# A minibinder against a clostridial DUF3783 protein

The surface that the binder covers on this DUF3783 domain-containing protein from Clostridia comprises a short strand, the loop and helical turn that follow it, and flanking helices that mix nonpolar and charged side chains. The binder is a 63-residue chain of three helices, with a loop between the first and second.

Target sequence: MNTQPEALLYNFNDPERLRQIRRYLNRQKVKTRIVTAPEFLHPLGYLFEIPGFHPSSQFNLGSNFSDEMIVLKDFSSAQMDDFLAFFRENQIPPVALKAMLTPVTQHWSSIQLHDELSREHTLMHKK

Starting design: MTEEELEELRKQADIFLDLLAKNPGEPGIVFAPEEYEALKKSGNPEFRKRLEELKEKAREAAQ

Predicted complex (target, then binder):
């Protein structure tokens, strides 16, 4: 109840689309961070500044992903509903890859999360 | 996983199910494999059943 919701933003290459999303999130008191490719190996908990998490000793110099992605922390059901409605109400193309941070995935890198989220997204669009 | 982590996981599972019910085709959360196993072992068969139902509806809505 008293924790500020947060969002990590990945690979938004359209400056206007990024601006619209960040403006909305800031108005809702959501802390935002743009994550860059060298940071993709850090634990998600580090990127969210959760106490006890430390950066990876290695910067990402290898495989990258270019998909837009958003990782959310501490969103309620109502905040999530409102966030999804924002895209519809403003005719902004939705972000396909969205995930909430979990107790285990906070230990994952952005690479690990993207791989699993992409896999889940593919499964949701089969059969 | 601690009892605190498991409680947070259950809360997030409830948010995810609510999200799927209201927004078919918008999967909003990924659980790690060990988190799925913990939810299954919690003795909540309704979570598994409801998740499969919502995944099916989401696939149909995304067509």

Nothing here has been tested at the bench: the structures and all changes in binding are computed. Each candidate is made from, and compared with, the working design, meaning the best design so far.

## The binder's loop and adjoining helices

Given A32Q, the model expects diminished binding. In the binder's loop, A32 rests against the target's V104 and W108. Glutamine keeps only W108, and the neighbouring binder residue F31 loses target T102.

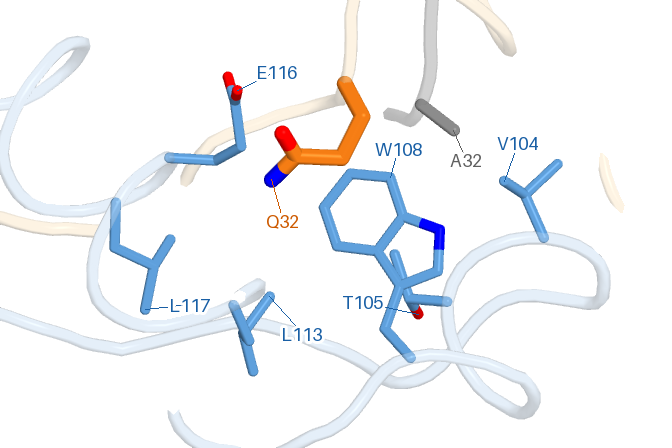
A32Q near target V104 and W108, with the old side chain gray, the new one orange and target residues blue. These views use one predicted model apiece and draw its polar contacts as dashes; the text follows the consensus of the predictions, so the two can differ.

With A32S, predicted binding goes down. Serine keeps target V104 but gives up W108, while binder E34 loses V104. Alanine seems better suited to this nonpolar spot than even a small polar residue.

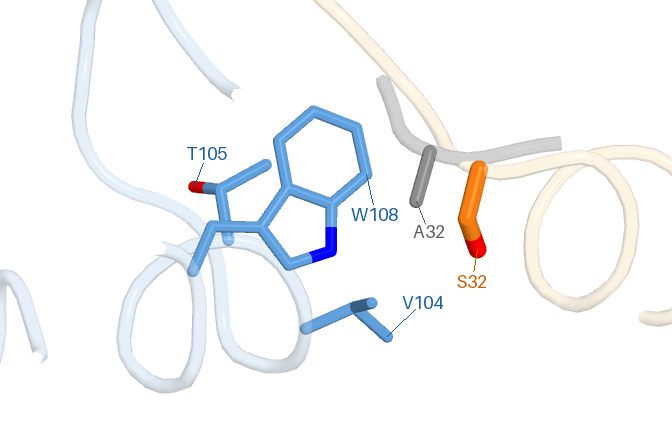
A32S beside target V104, T105 and W108.

If the binder is given E26R and E35K, it is expected to bind far worse. Its loop residue E26 forms a salt bridge with target K98, while E35, in helix 2, hydrogen-bonds to target T102 and the backbone of V104. Reversing the charges could spoil either site, but the candidate cannot be placed reliably and the effects cannot be separated.

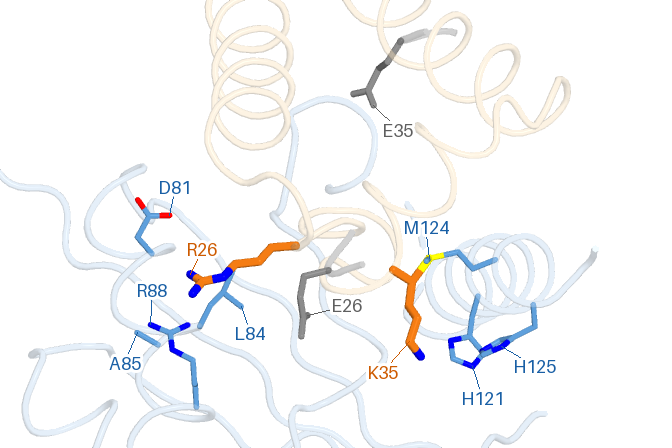
E26R and E35K, with target residues including D81, L84 and M124.

The F31Q variant is predicted to bind far more weakly than the working design. Binder F31 lies against target T102, and with glutamine the docking becomes uncertain. The aromatic ring may help to shape the binder's loop as well as touch the target.

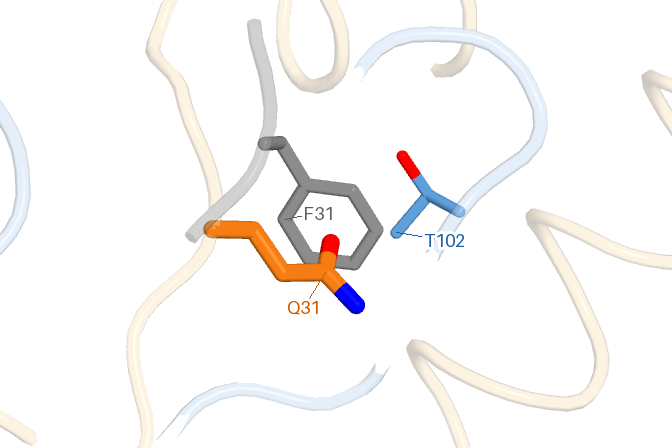
F31Q next to target T102.

For P33L, the model anticipates greatly diminished binding. P33, at the start of binder helix 2, only grazes target W108, and the variant has no dependable placement. So slight a contact does not explain the loss.

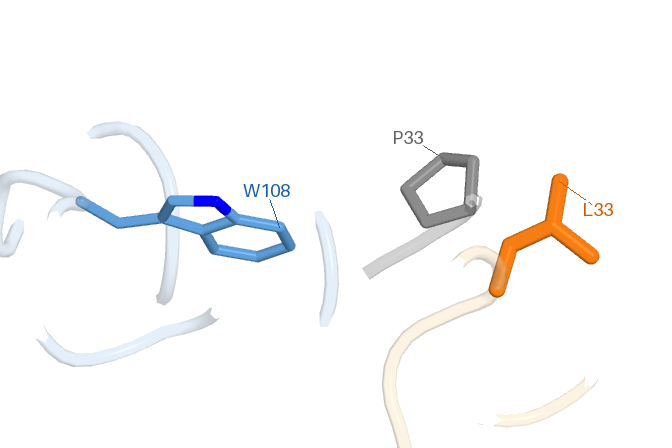
P33L next to target W108.

With I15M, computed binding stays about where it is. In binder helix 1, methionine retains isoleucine's contacts with target S77 and M100 and adds S76. The wider reach brings no clear benefit, and the mutation is not adopted here.

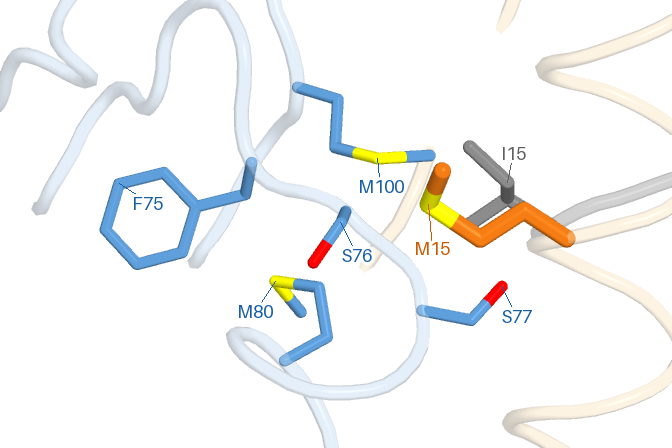
I15M among target S76, S77 and M100.

A binder carrying E35Q is predicted to hold the target far less well. Glutamate's hydrogen bonds to target T102 and the V104 backbone give way to an uncertain arrangement. Glutamine is nearly the same size, which suggests that the site needs a charged hydrogen-bond acceptor.

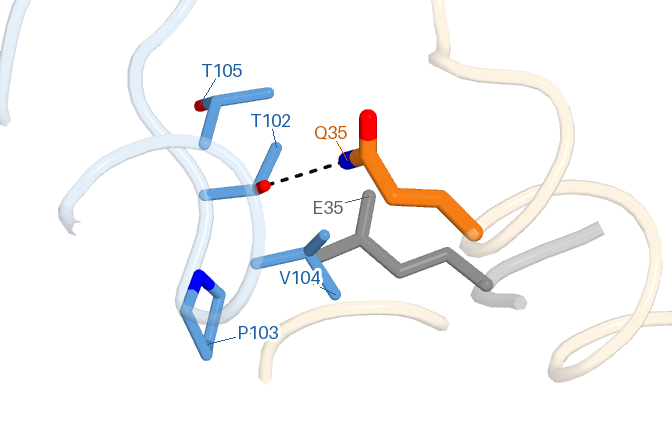
E35Q facing target T102, P103 and V104.

The candidate combining Q12Y and E35S has weaker modelled binding than the working design. Binder Q12, in helix 1, hydrogen-bonds to the backbone of target L101 and touches T102, so both mutations replace polar partners of the same target segment. The new contacts are unresolved, and neither mutation can be blamed alone.

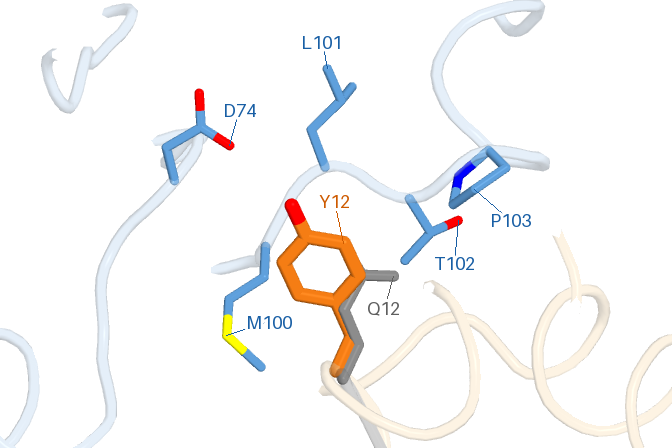
Q12Y near target L101, T102 and P103.

Given P33Y, binding is expected to diminish. Proline's faint contact with target W108 again yields to an ill-defined complex. Taken with the leucine result, this suggests that proline's rigid backbone sets the entry into binder helix 2.

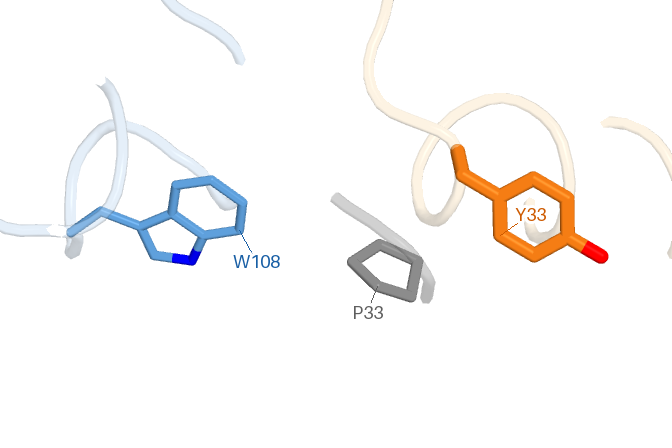
P33Y near target W108, with the variant laid onto the earlier design's pose.

## The target's strand and C-terminal helix

With P27V, predicted binding goes up. Proline in the binder's loop merely brushes target M124, whereas valine nestles against M80, L84 and K98. Binder F16 takes over from I15 against target M100, binder N23 gains a hydrogen bond to target D81, and binder E26 loses its salt bridge. The new nonpolar packing plausibly outweighs that loss, and P27V enters the working design.

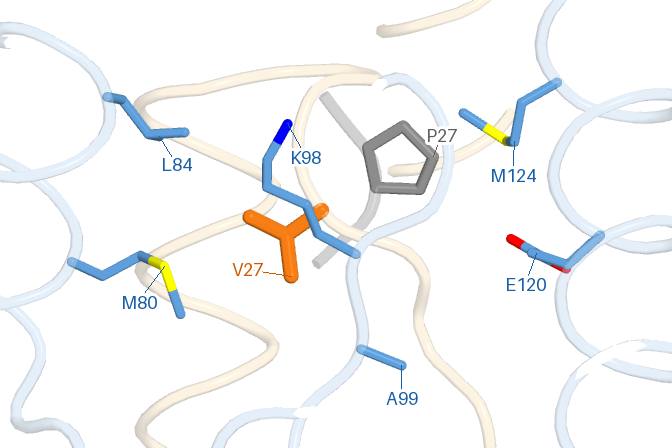
P27V with target M80, L84, K98 and M124.

If the binder also receives A62L, it is predicted to bind better. In helix 3, A62 makes a backbone hydrogen bond to target K127; leucine instead lies against M124 and H125, and binder A58 also meets M124. The larger nonpolar side chain appears to cover the end of the target's helix more fully. A62L is carried forward.

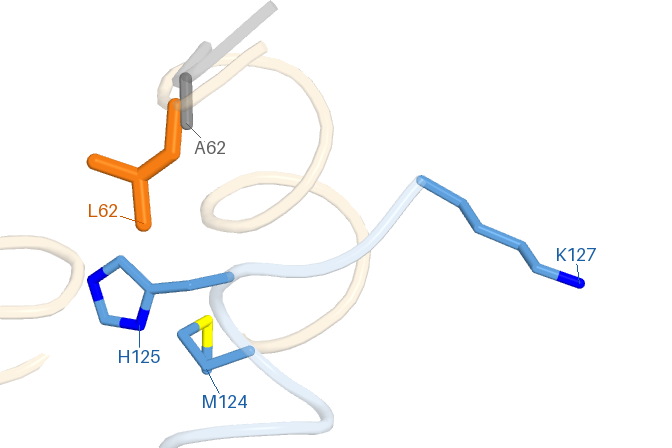
A62L beside target M124, H125 and K127.

The L62K variant is computed to bind more weakly than this working design. Lysine keeps target H125, but both it and binder A58 lose M124, supporting the idea that nonpolar cover of this methionine matters.

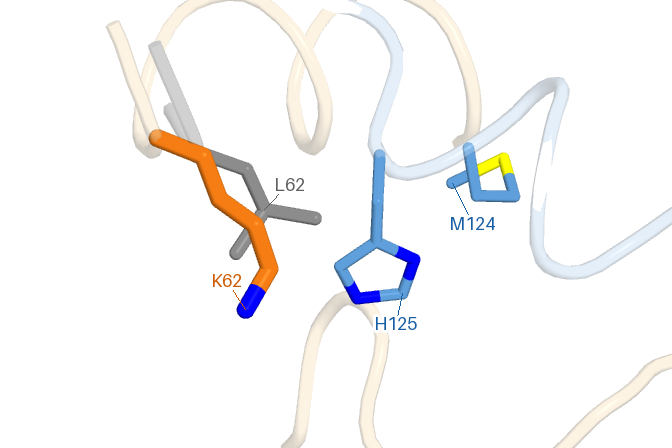
L62K beside target M124 and H125.

Given G28Y, the model expects essentially unaltered binding. Binder G28 pairs backbone to backbone with target K98. Tyrosine extends that pairing to M100 and lays its ring against L117, E120, H121 and M124. Binder I29 gains target M100, but binder F16 and V27 lose M100 and L84 respectively, perhaps cancelling the gains. The working design is unchanged.

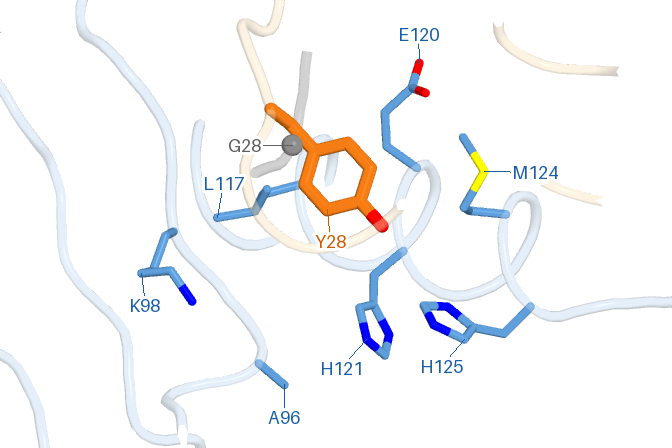
G28Y among target K98, L117, E120, H121 and M124.

## Helix 1 and the centre of the interface

With L9K, modelled binding falls sharply. L9, in binder helix 1, sits against target P103, and the lysine variant cannot be docked with confidence. A charged side chain is probably a poor partner for proline's nonpolar ring.

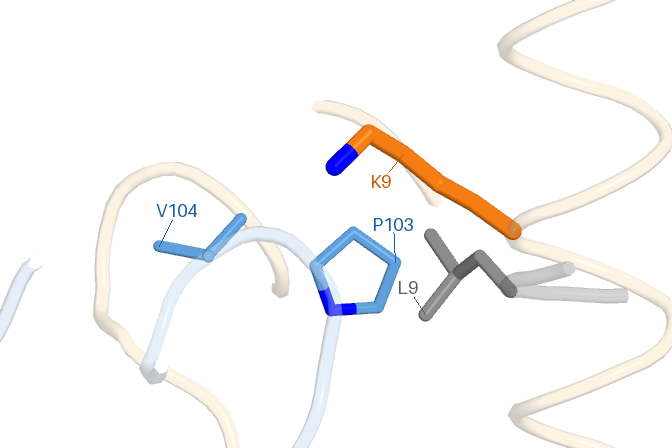
L9K near target P103 and V104.

If given G28H, the binder is expected to bind far worse. Histidine keeps glycine's backbone bond to target K98 and touches the same helix residues as tyrosine, without the bond to M100. Burying a more polar ring may be costly, but the contacts alone do not explain so large a drop.

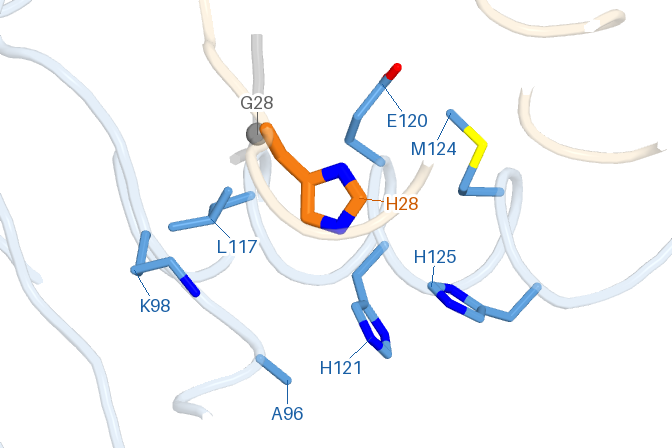
G28H among target K98, L117, E120, H121 and M124.

The candidate pairing I15M with G28Y is predicted to bind more strongly than the working design. Binder I15 now only skims target F75, S77 and M100, whereas methionine settles against S76. Tyrosine again bonds through its backbone to target K98 and M100 and covers L117, E120, H121 and M124. Binder Q63 gains a hydrogen bond to the target's K126 backbone, although binder L9, F16 and D18 lose contacts. Each mutation was neutral alone, I15M in an earlier background, so the benefit may depend on their combination. Both are kept.

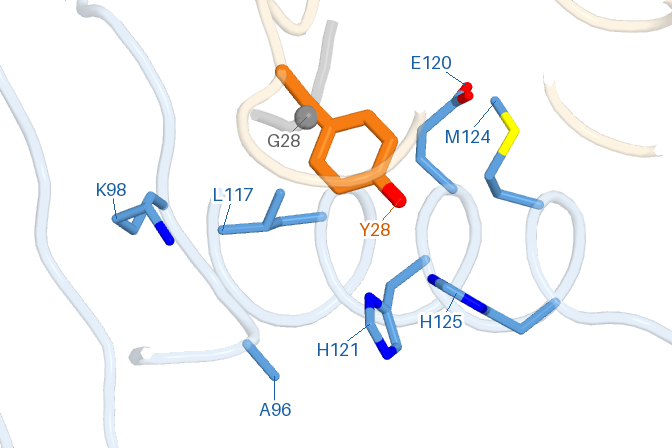
G28Y in the paired candidate, with target K98, L117, H121 and M124.

Given Y28W and K55R, the model expects much diminished binding. Tryptophan still reaches the target's helix but loses the backbone pairing with K98 and M100. In binder helix 3, K55 forms a salt bridge with target E120 and leans on M124, while arginine scarcely reaches either. Either loss, or both, could be responsible.

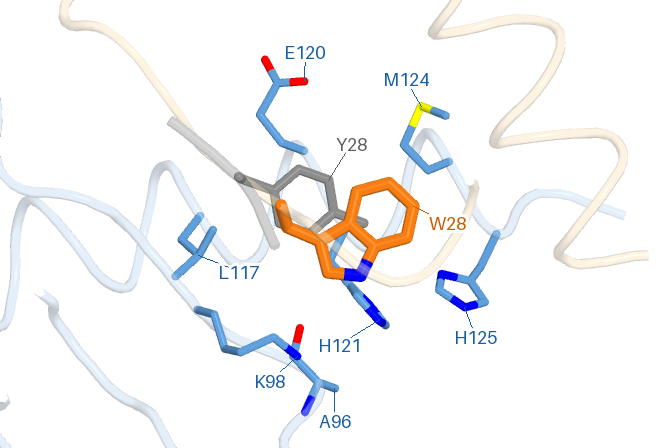
Y28W near target K98, L117, H121, M124 and H125.

## The ends of the binder's loop

With A32R, computed binding declines. Arginine preserves alanine's contacts with target V104 and W108, but binder V30 loses target L113 and L117, and binder F31 loses T102. Accommodating the long side chain seems to disturb its neighbours.

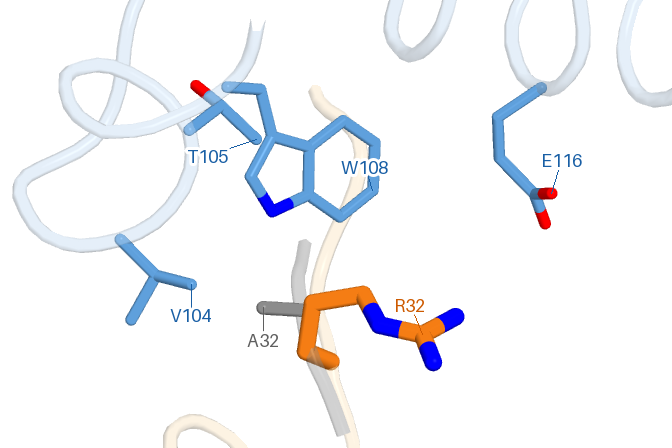
A32R beside target V104, W108 and E116.

A binder given N23D is expected to bind much as before. Aspartate, like asparagine, touches target L84, but it brings a negative charge close to target D81. Binder E26 regains its salt bridge with target K98, possibly offsetting the repulsion. The mutation is not retained.

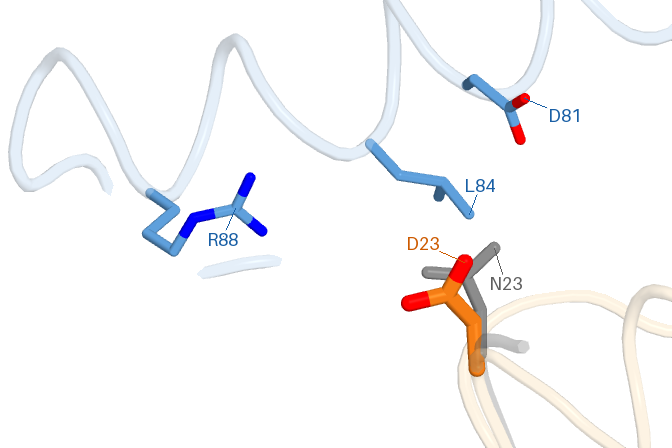
N23D near target D81, L84 and R88.

## The interface as a whole

The best design carries I15M, P27V, G28Y and A62L. It is predicted to bind far better than the starting design, with a confidently modelled interface.

Final design: MTEEELEELRKQADMFLDLLAKNPGEVYIVFAPEEYEALKKSGNPEFRKRLEELKEKAREALQ

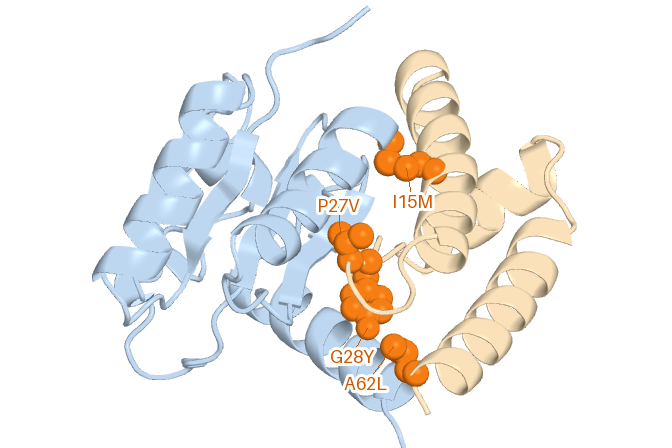
The final complex, with the target pale blue, the binder pale orange and side chains that differ from the start as orange spheres.

The predictions favor a binder whose loop pairs with the target's strand at K98 and M100 and packs against the helices on either side. In the binder, this means valine at 27 against target M80 and L84, tyrosine at 28 together with methionine at 15, and nonpolar leucine at 62 over target M124 and H125. Binder V30 adds nonpolar packing, while Q12, K22 and K55 make polar links to target L101, D81 and E120 respectively, although no candidate isolates their contributions.

Around target T102 to W108, the predictions favor keeping the binder's negatively charged E35, aromatic F31, small A32, rigid P33 and nonpolar L9. They disfavor lysine at binder positions 9 and 62, histidine at 28, polar or long side chains at 32, and tryptophan at 28 combined with arginine at 55. Added contact alone does not ensure better predicted binding, so each new side chain is best judged together with what its neighbours gain or lose.